The target is an HTH lysR-type domain-containing protein from Bacillales.

Target sequence: MELRHLQYFVTVAEELHFGRAAARLNMTQPPLSQQIKQFEEELGFPLFHRSKRVVELTAAGKVFLHEVRGVLQQLDKAVDHARHTARGELGKIIIGFVGTATYDILPPVVREFRELYPSVSIELQQLSVPQQLEALLNGEIDIGFYTLHRRMKN

Starting minibinder: MSRRPRVVSLTVSRVEGGIVRFRLPVRNPDDGEEISWDGLIPERRADRLAEPLAYLFMEIVERRARRAQ

A model of the two together, with the target as the first chain:
Amino acid sequence: MELRHLQYFVTVAEELHFGRAAARLNMTQPPLSQQIKQFEEELGFPLFHRSKRVVELTAAGKVFLHEVRGVLQQLDKAVDHARHTARGELGKIIIGFVGTATYDILPPVVREFRELYPSVSIELQQLSVPQQLEALLNGEIDIGFYTLHRRMKN
Amino acid sequence: MSRRPRVVSLTVSRVEGGIVRFRLPVRNPDDGEEISWDGLIPERRADRLAEPLAYLFMEIVERRARRAQ
């Protein structure tokens, strides 16, 4: 099992079209299709149902897509952690937030955090809750926030 | 100075695609003040990332409150 097979699989799963997936990967379609077929043979089960008109994930393919996205995210974080450590940085955190509900609180909190932990890079992205879900699935943000409550109870 | 704020409990519900919704209440052991975050995180990170980040944000909020006095 090779890392590139995971990346090919995710790309085909997102496009559900081998031609479009190949274009994203700067490949032609025949080698991509062959790599996916070889990967399925190595796994011992199909990831896609194929017909002349339709490409769709199998039940196993849906489960595997979820797991592979987690693996790729963790790999990216491991590399980022190592890179930041080599540079004397503690890491990078990308935070999604919902607009006006956090406008007065989140920027000042982040500013104070940067002063306390200058080796940590923080990026904020204003995203609606549905946009946060998509970004989390794609590994574009690390965490999303949409409400801060003070004094939940006494 | 007293002990660090502690997570009271993590409430989690599944959304989809391995993403969970969480509520992360953090209680300051000195005065019982509770602040909570509602958010979204990959399920596999729920206890490692959200919890430490909530502690960091809580510490920052408390430090600001002390400086303002």

All structures here are computer models, and the effects on binding are predicted from them rather than measured.

## Variant 1: L53M

Q: What does L53M do in the binder's helix?

A: It is expected to make little difference. Leu53 rests against target Phe145, while the more flexible methionine finds no lasting partner. The starting design remains the current lead.

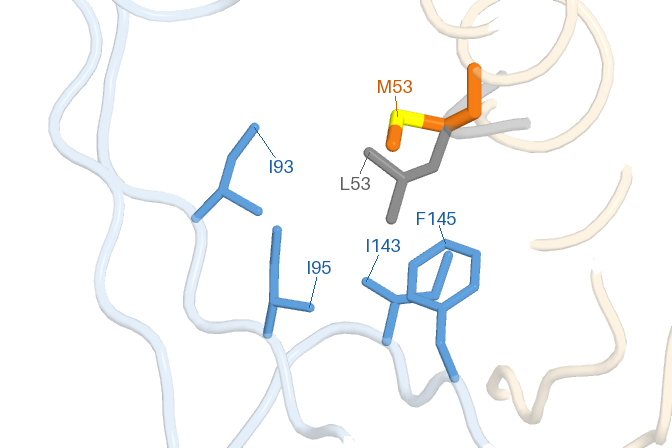
L53M, with the old side chain in gray, the new one in orange, and target Ile93, Ile95, Ile143 and Phe145 in blue. In every panel, a dashed line is a polar contact in that particular model; the description keeps to bonds found in a majority of the models.

## Variant 2: L56A

Q: What if L56A shortens a side chain one turn along?

A: Predicted binding holds steady, and Leu56 stays. Leucine touches target Phe113, whereas alanine touches Glu112. Binder Pro52 gains contacts with target Phe113 and Tyr117, which may compensate.

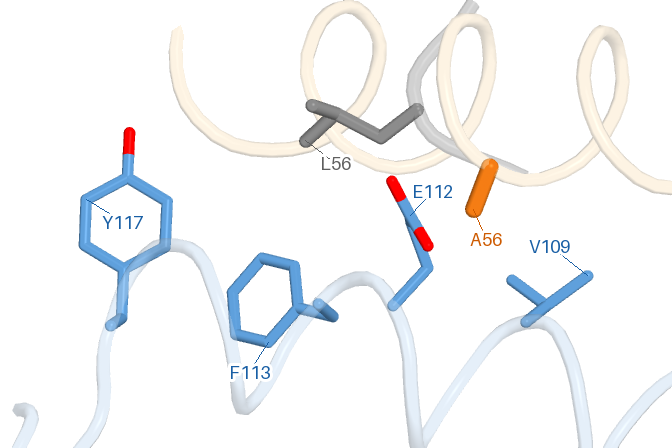
L56A beside target Val109, Glu112, Phe113 and Tyr117.

## Variant 3: R48V

Q: How does R48V, which removes a charge from a binder loop, fare?

A: It is expected neither to help nor to hurt, and is set aside. Neither residue engages the target consistently, although binder Trp37 gains a contact with target Ile105.

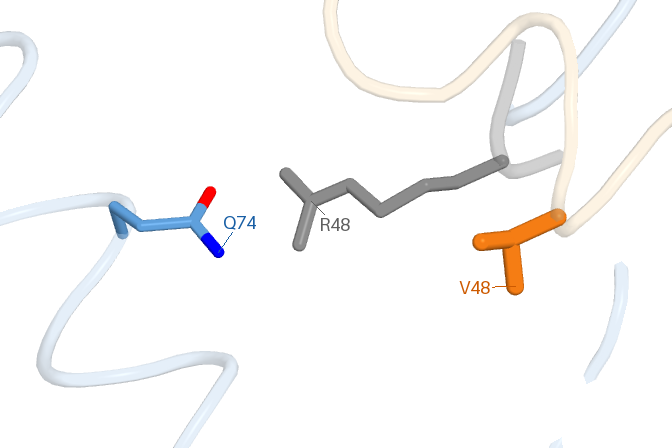
R48V with target Gln74.

## Variant 4: F57L

Q: What follows when F57L removes an aromatic ring from the helix?

A: Little change is predicted, so Phe57 stays. Phenylalanine lies against target Leu106 and Val109, and leucine against Val109 and Phe145. One hydrophobic contact seems to substitute for another.

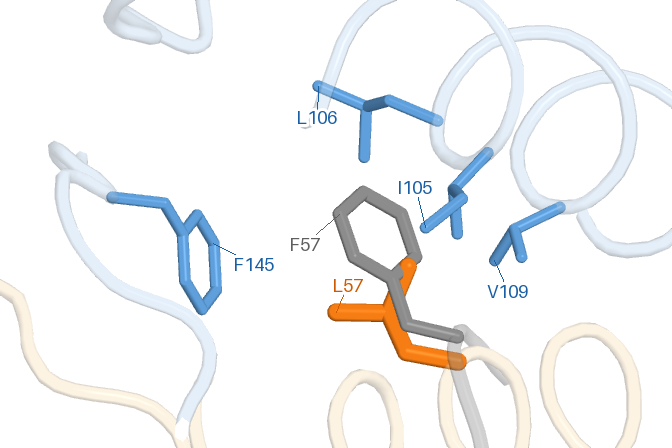
L57 of F57L, with the old binder overlaid, near target Ile105, Leu106, Val109 and Phe145.

## Variant 5: I60N

Q: How does the helix take the polar mutation I60N?

A: The expected effect is neutral, and the current lead stands. Ile60 touches target Val109 and Glu112. Asparagine meets target Pro108 and Val109 and hydrogen-bonds to Glu112, perhaps offsetting the cost of partly burying its amide.

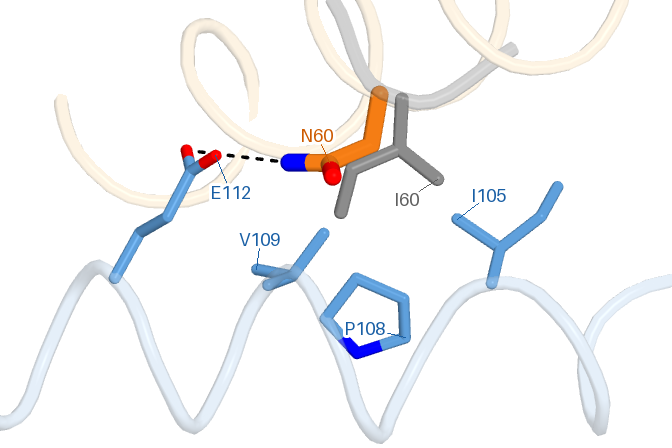
I60N, with the old binder overlaid, near target Ile105, Pro108, Val109 and Glu112.

## Variant 6: R23K

Q: What comes of R23K in the binder's second strand?

A: Binding is predicted to stay about level, and Arg23 is retained. Lysine preserves the charge but loses arginine's hydrogen bond to target His149, suggesting that this bond contributes little.

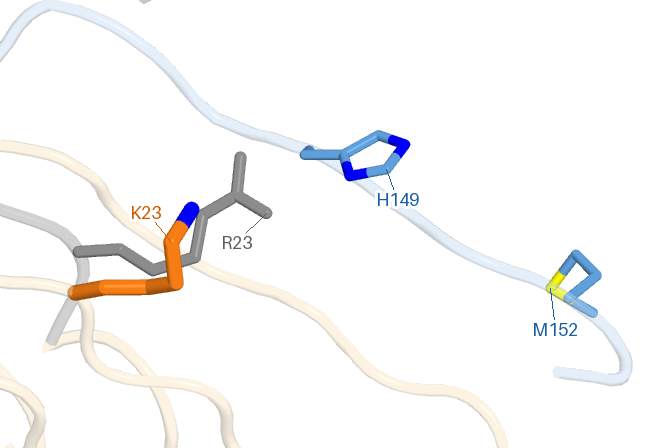
R23K with target His149 and Met152.

## Variant 7: G39V

Q: What happens when G39V adds a side chain to the third strand?

A: This is expected to help greatly, and the variant becomes the current lead. Gly39 only grazes target Gly144, Phe145 and Tyr146, whereas valine packs against Ile143 and Phe145. Valine also favors strand geometry, so it may both fill space and steady the backbone.

The binder shifts, and its Gly32 and Glu34 gain backbone hydrogen bonds to target Met152 and Arg150, respectively. Its second strand gives up some contacts, including the bond from Arg23 to target His149.

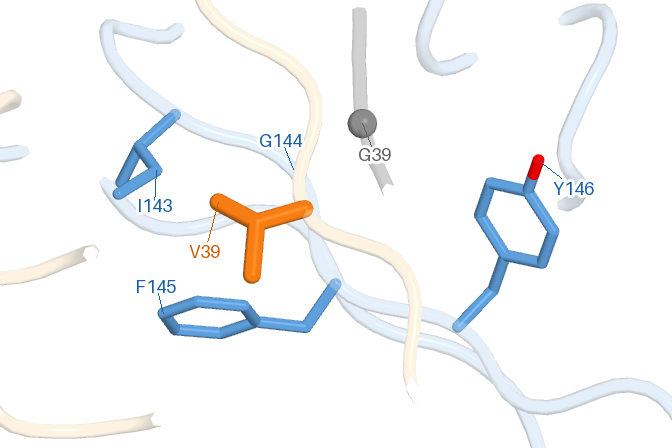
G39V beside target Ile143, Gly144, Phe145 and Tyr146.

## Variant 8: I35L

Q: What does I35L, a swap between isomers in the same strand, do?

A: It is expected to hurt badly and is dropped. Ile35 contacts target Thr147 and His149, but leucine keeps only His149. Binder Trp37 also loses target Ala101, and binder Leu49 loses target Val120. Branching close to the backbone may matter for seating this strand.

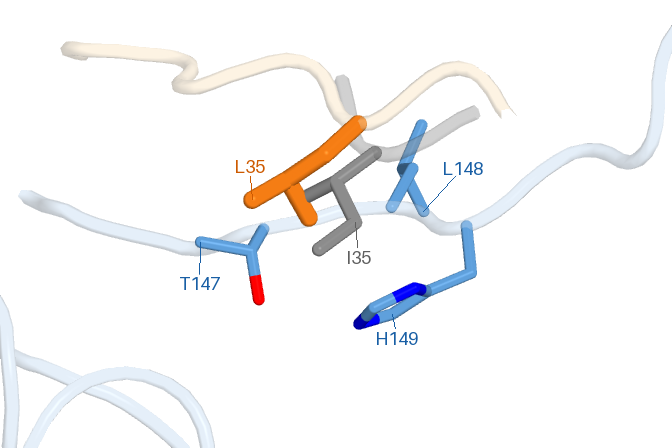
I35L beside target Thr147, Leu148 and His149.

## Variant 9: R23F

Q: How does R23F, placing a ring on the second strand, compare?

A: The mutation is expected to hurt severely, so Arg23 stays. In the current lead, arginine only brushes target Tyr146 and Leu148. The variant cannot be placed reliably on the target, so contacts offer no explanation.

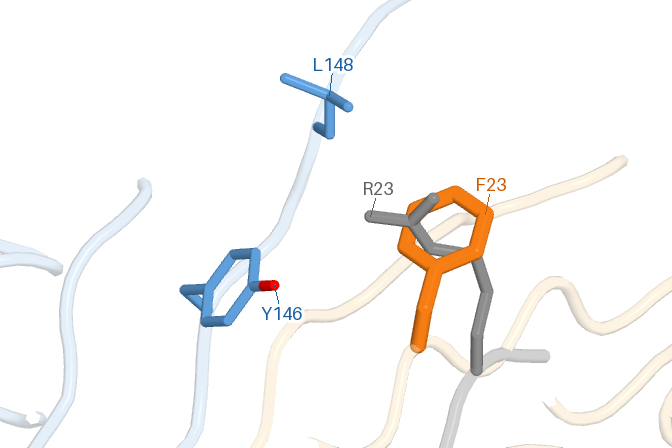
R23F laid onto the earlier design's pose, with target Tyr146 and Leu148.

## Variant 10: I60T

Q: What about I60T, a smaller, polar residue in the helix?

A: Threonine is expected to help, making G39V+I60T the current lead. It keeps isoleucine's contact with target Val109 but not that with Glu112, while binder Pro52 gains target Tyr117. The smaller side chain may let the helix settle more comfortably.

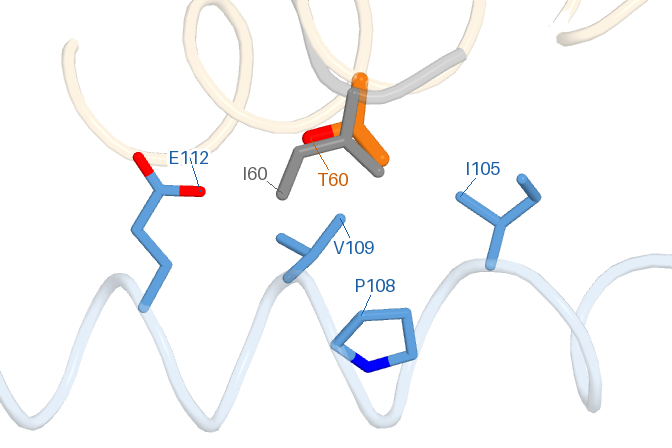
I60T near target Ile105, Pro108, Val109 and Glu112.

## Variant 11: D31T

Q: What is the effect of D31T in a binder loop?

A: No real change is expected, and it is not adopted. Asp31 has no stable target partner. Threonine adds a backbone-mediated hydrogen bond with target Arg151, apparently of little value.

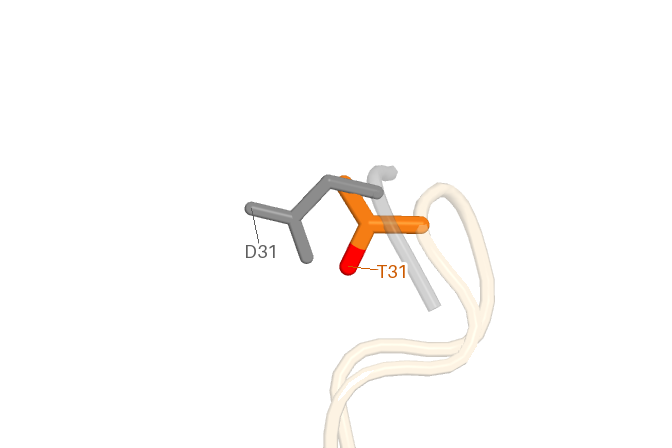
D31T, with no target residue close enough to be drawn.

## Variant 12: R21A

Q: What if R21A trims a side chain on the second strand?

A: This is expected to hurt a great deal, and Arg21 is kept. Arginine merely skims target Tyr146, and alanine has no persistent contact. Binder Glu34 loses target Met152 while binder Trp37 gains target Thr102, but these changes do not readily explain so large an effect.

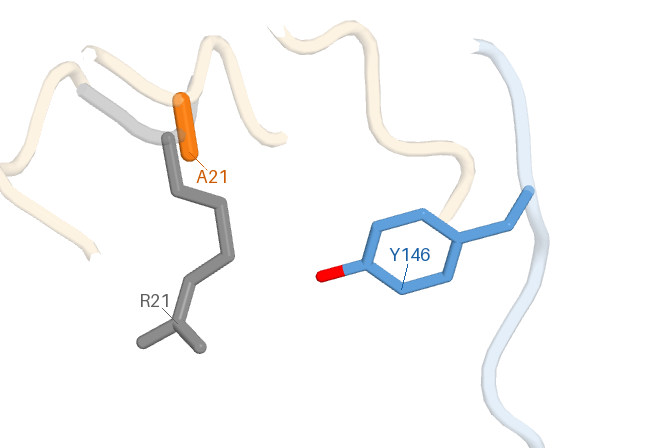
R21A with target Tyr146.

## Variant 13: R45P

Q: How does R45P fare in the loop before the helix?

A: Predicted binding is essentially unchanged, and the current lead stays. Arg45 makes only glancing contact with target Gln74 and proline makes no steady one, so there seems little to lose.

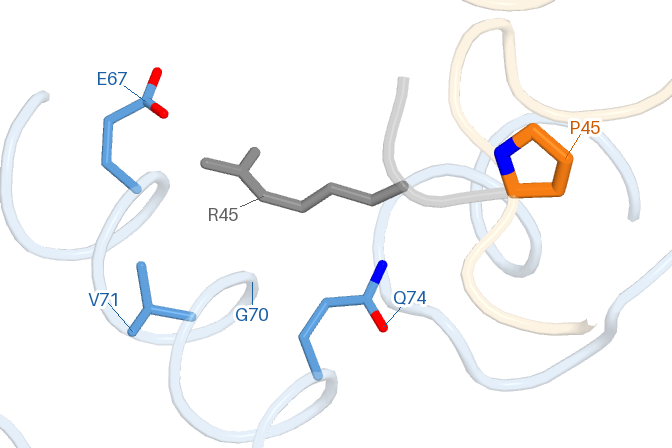
R45P with target Glu67, Gly70, Val71 and Gln74.

## Variant 14: L56A

Q: What does L56A do when added to G39V+I60T?

A: Here it is expected to hurt, and it is discarded. Leu56 now packs against target Val109, Glu112 and Phe113, while alanine scarcely reaches the first two. Leucine's broader role in this design may explain why a previously neutral mutation has a cost.

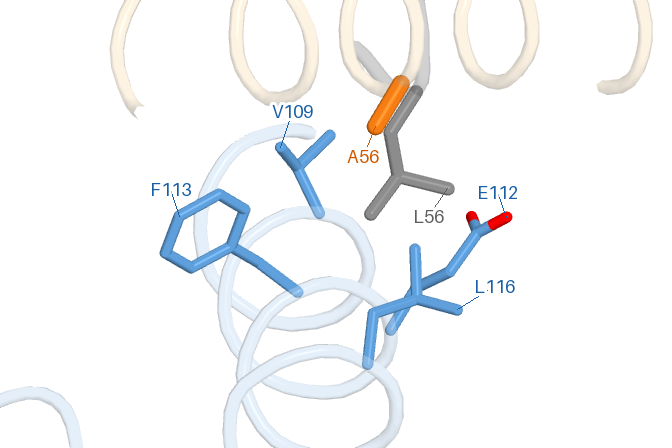
L56A beside target Val109, Glu112, Phe113 and Leu116.

## Variant 15: R48Q

Q: What results from R48Q, a neutral amide in the loop before the helix?

A: It is expected to hurt substantially, so Arg48 remains. Arginine has no regular partner, whereas glutamine hydrogen-bonds to target His81 and touches Leu90. However, binder Val39 and Ile41 both lose target Ile143, which may outweigh those gains. Since R48V was neutral in the starting design, lost charge alone is a doubtful explanation.

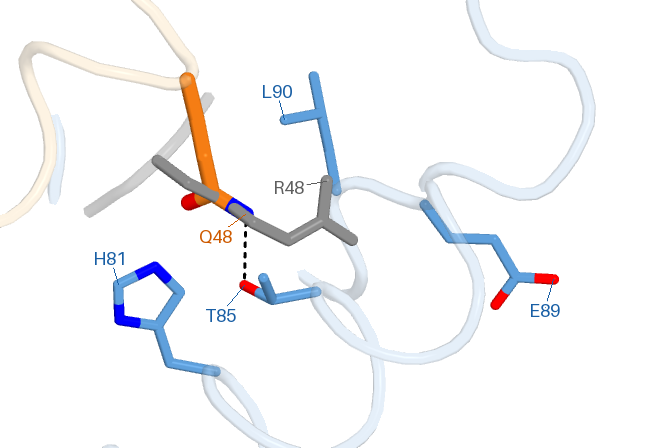
R48Q near target His81, Thr85, Glu89 and Leu90.

## Variant 16: L53E

Q: What happens when L53E puts an acid in the helix?

A: Glutamate is expected to hurt and is not carried forward. Leu53 now nestles among target Ile95, Phe113, Ile143 and Phe145. With glutamate the binder shifts, and the side chain meets target Ile93 and Val120 instead. This hydrophobic patch probably disfavors a buried charge, consistent with its earlier tolerance of methionine.

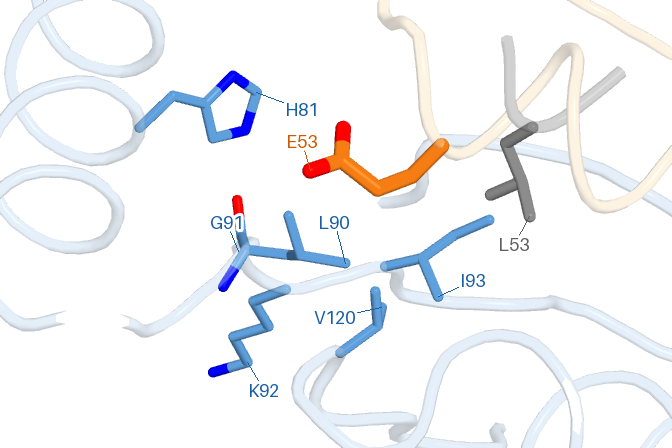
L53E, with the old binder overlaid, near target His81, Leu90, Lys92, Ile93 and Val120.

## What the predictions favor

The best design overall is G39V+I60T, predicted to bind far better than the start.

Final sequence: MSRRPRVVSLTVSRVEGGIVRFRLPVRNPDDGEEISWDVLIPERRADRLAEPLAYLFMETVERRARRAQ

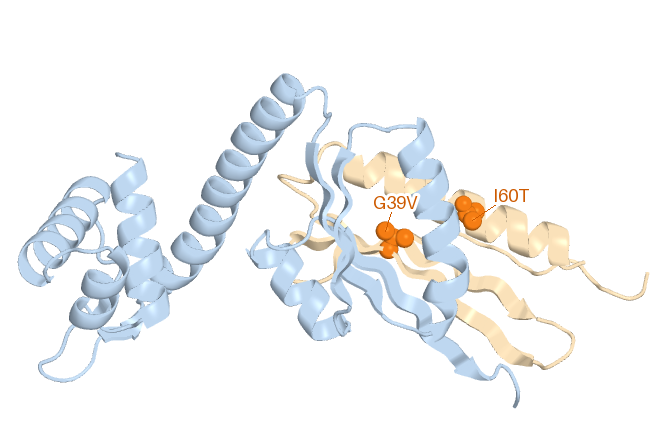
The final complex, with the target pale blue, the binder pale orange and the G39V+I60T side chains as orange spheres.

The predictions favor a binder whose third strand pairs with the target's backbone between Gly144 and Met152, through binder residues 32, 34, 36, 38 and 40. Hydrophobic side chains branched near the backbone suit positions 35 and 39: isoleucine against target Thr147 and His149, and valine against target Ile143 and Phe145. Binder Trp37 and Ile41 extend this packing, while Ile19 and Leu40 cover target Leu133 and Leu136, though these four were never varied.

On the helix, the models favor leucines at 53 and 56 against the hydrophobic surface around target Phe113, a sizable nonpolar residue at 57, and threonine at 60 beside target Val109.

They disfavor glycine at binder position 39, leucine at 35, glutamate at 53 and, in the improved design, alanine at 56. Binder Arg21, Arg23 and Arg48 are best retained too: they touch the target little or not at all, yet R21A, R23F and R48Q each carry a large predicted cost.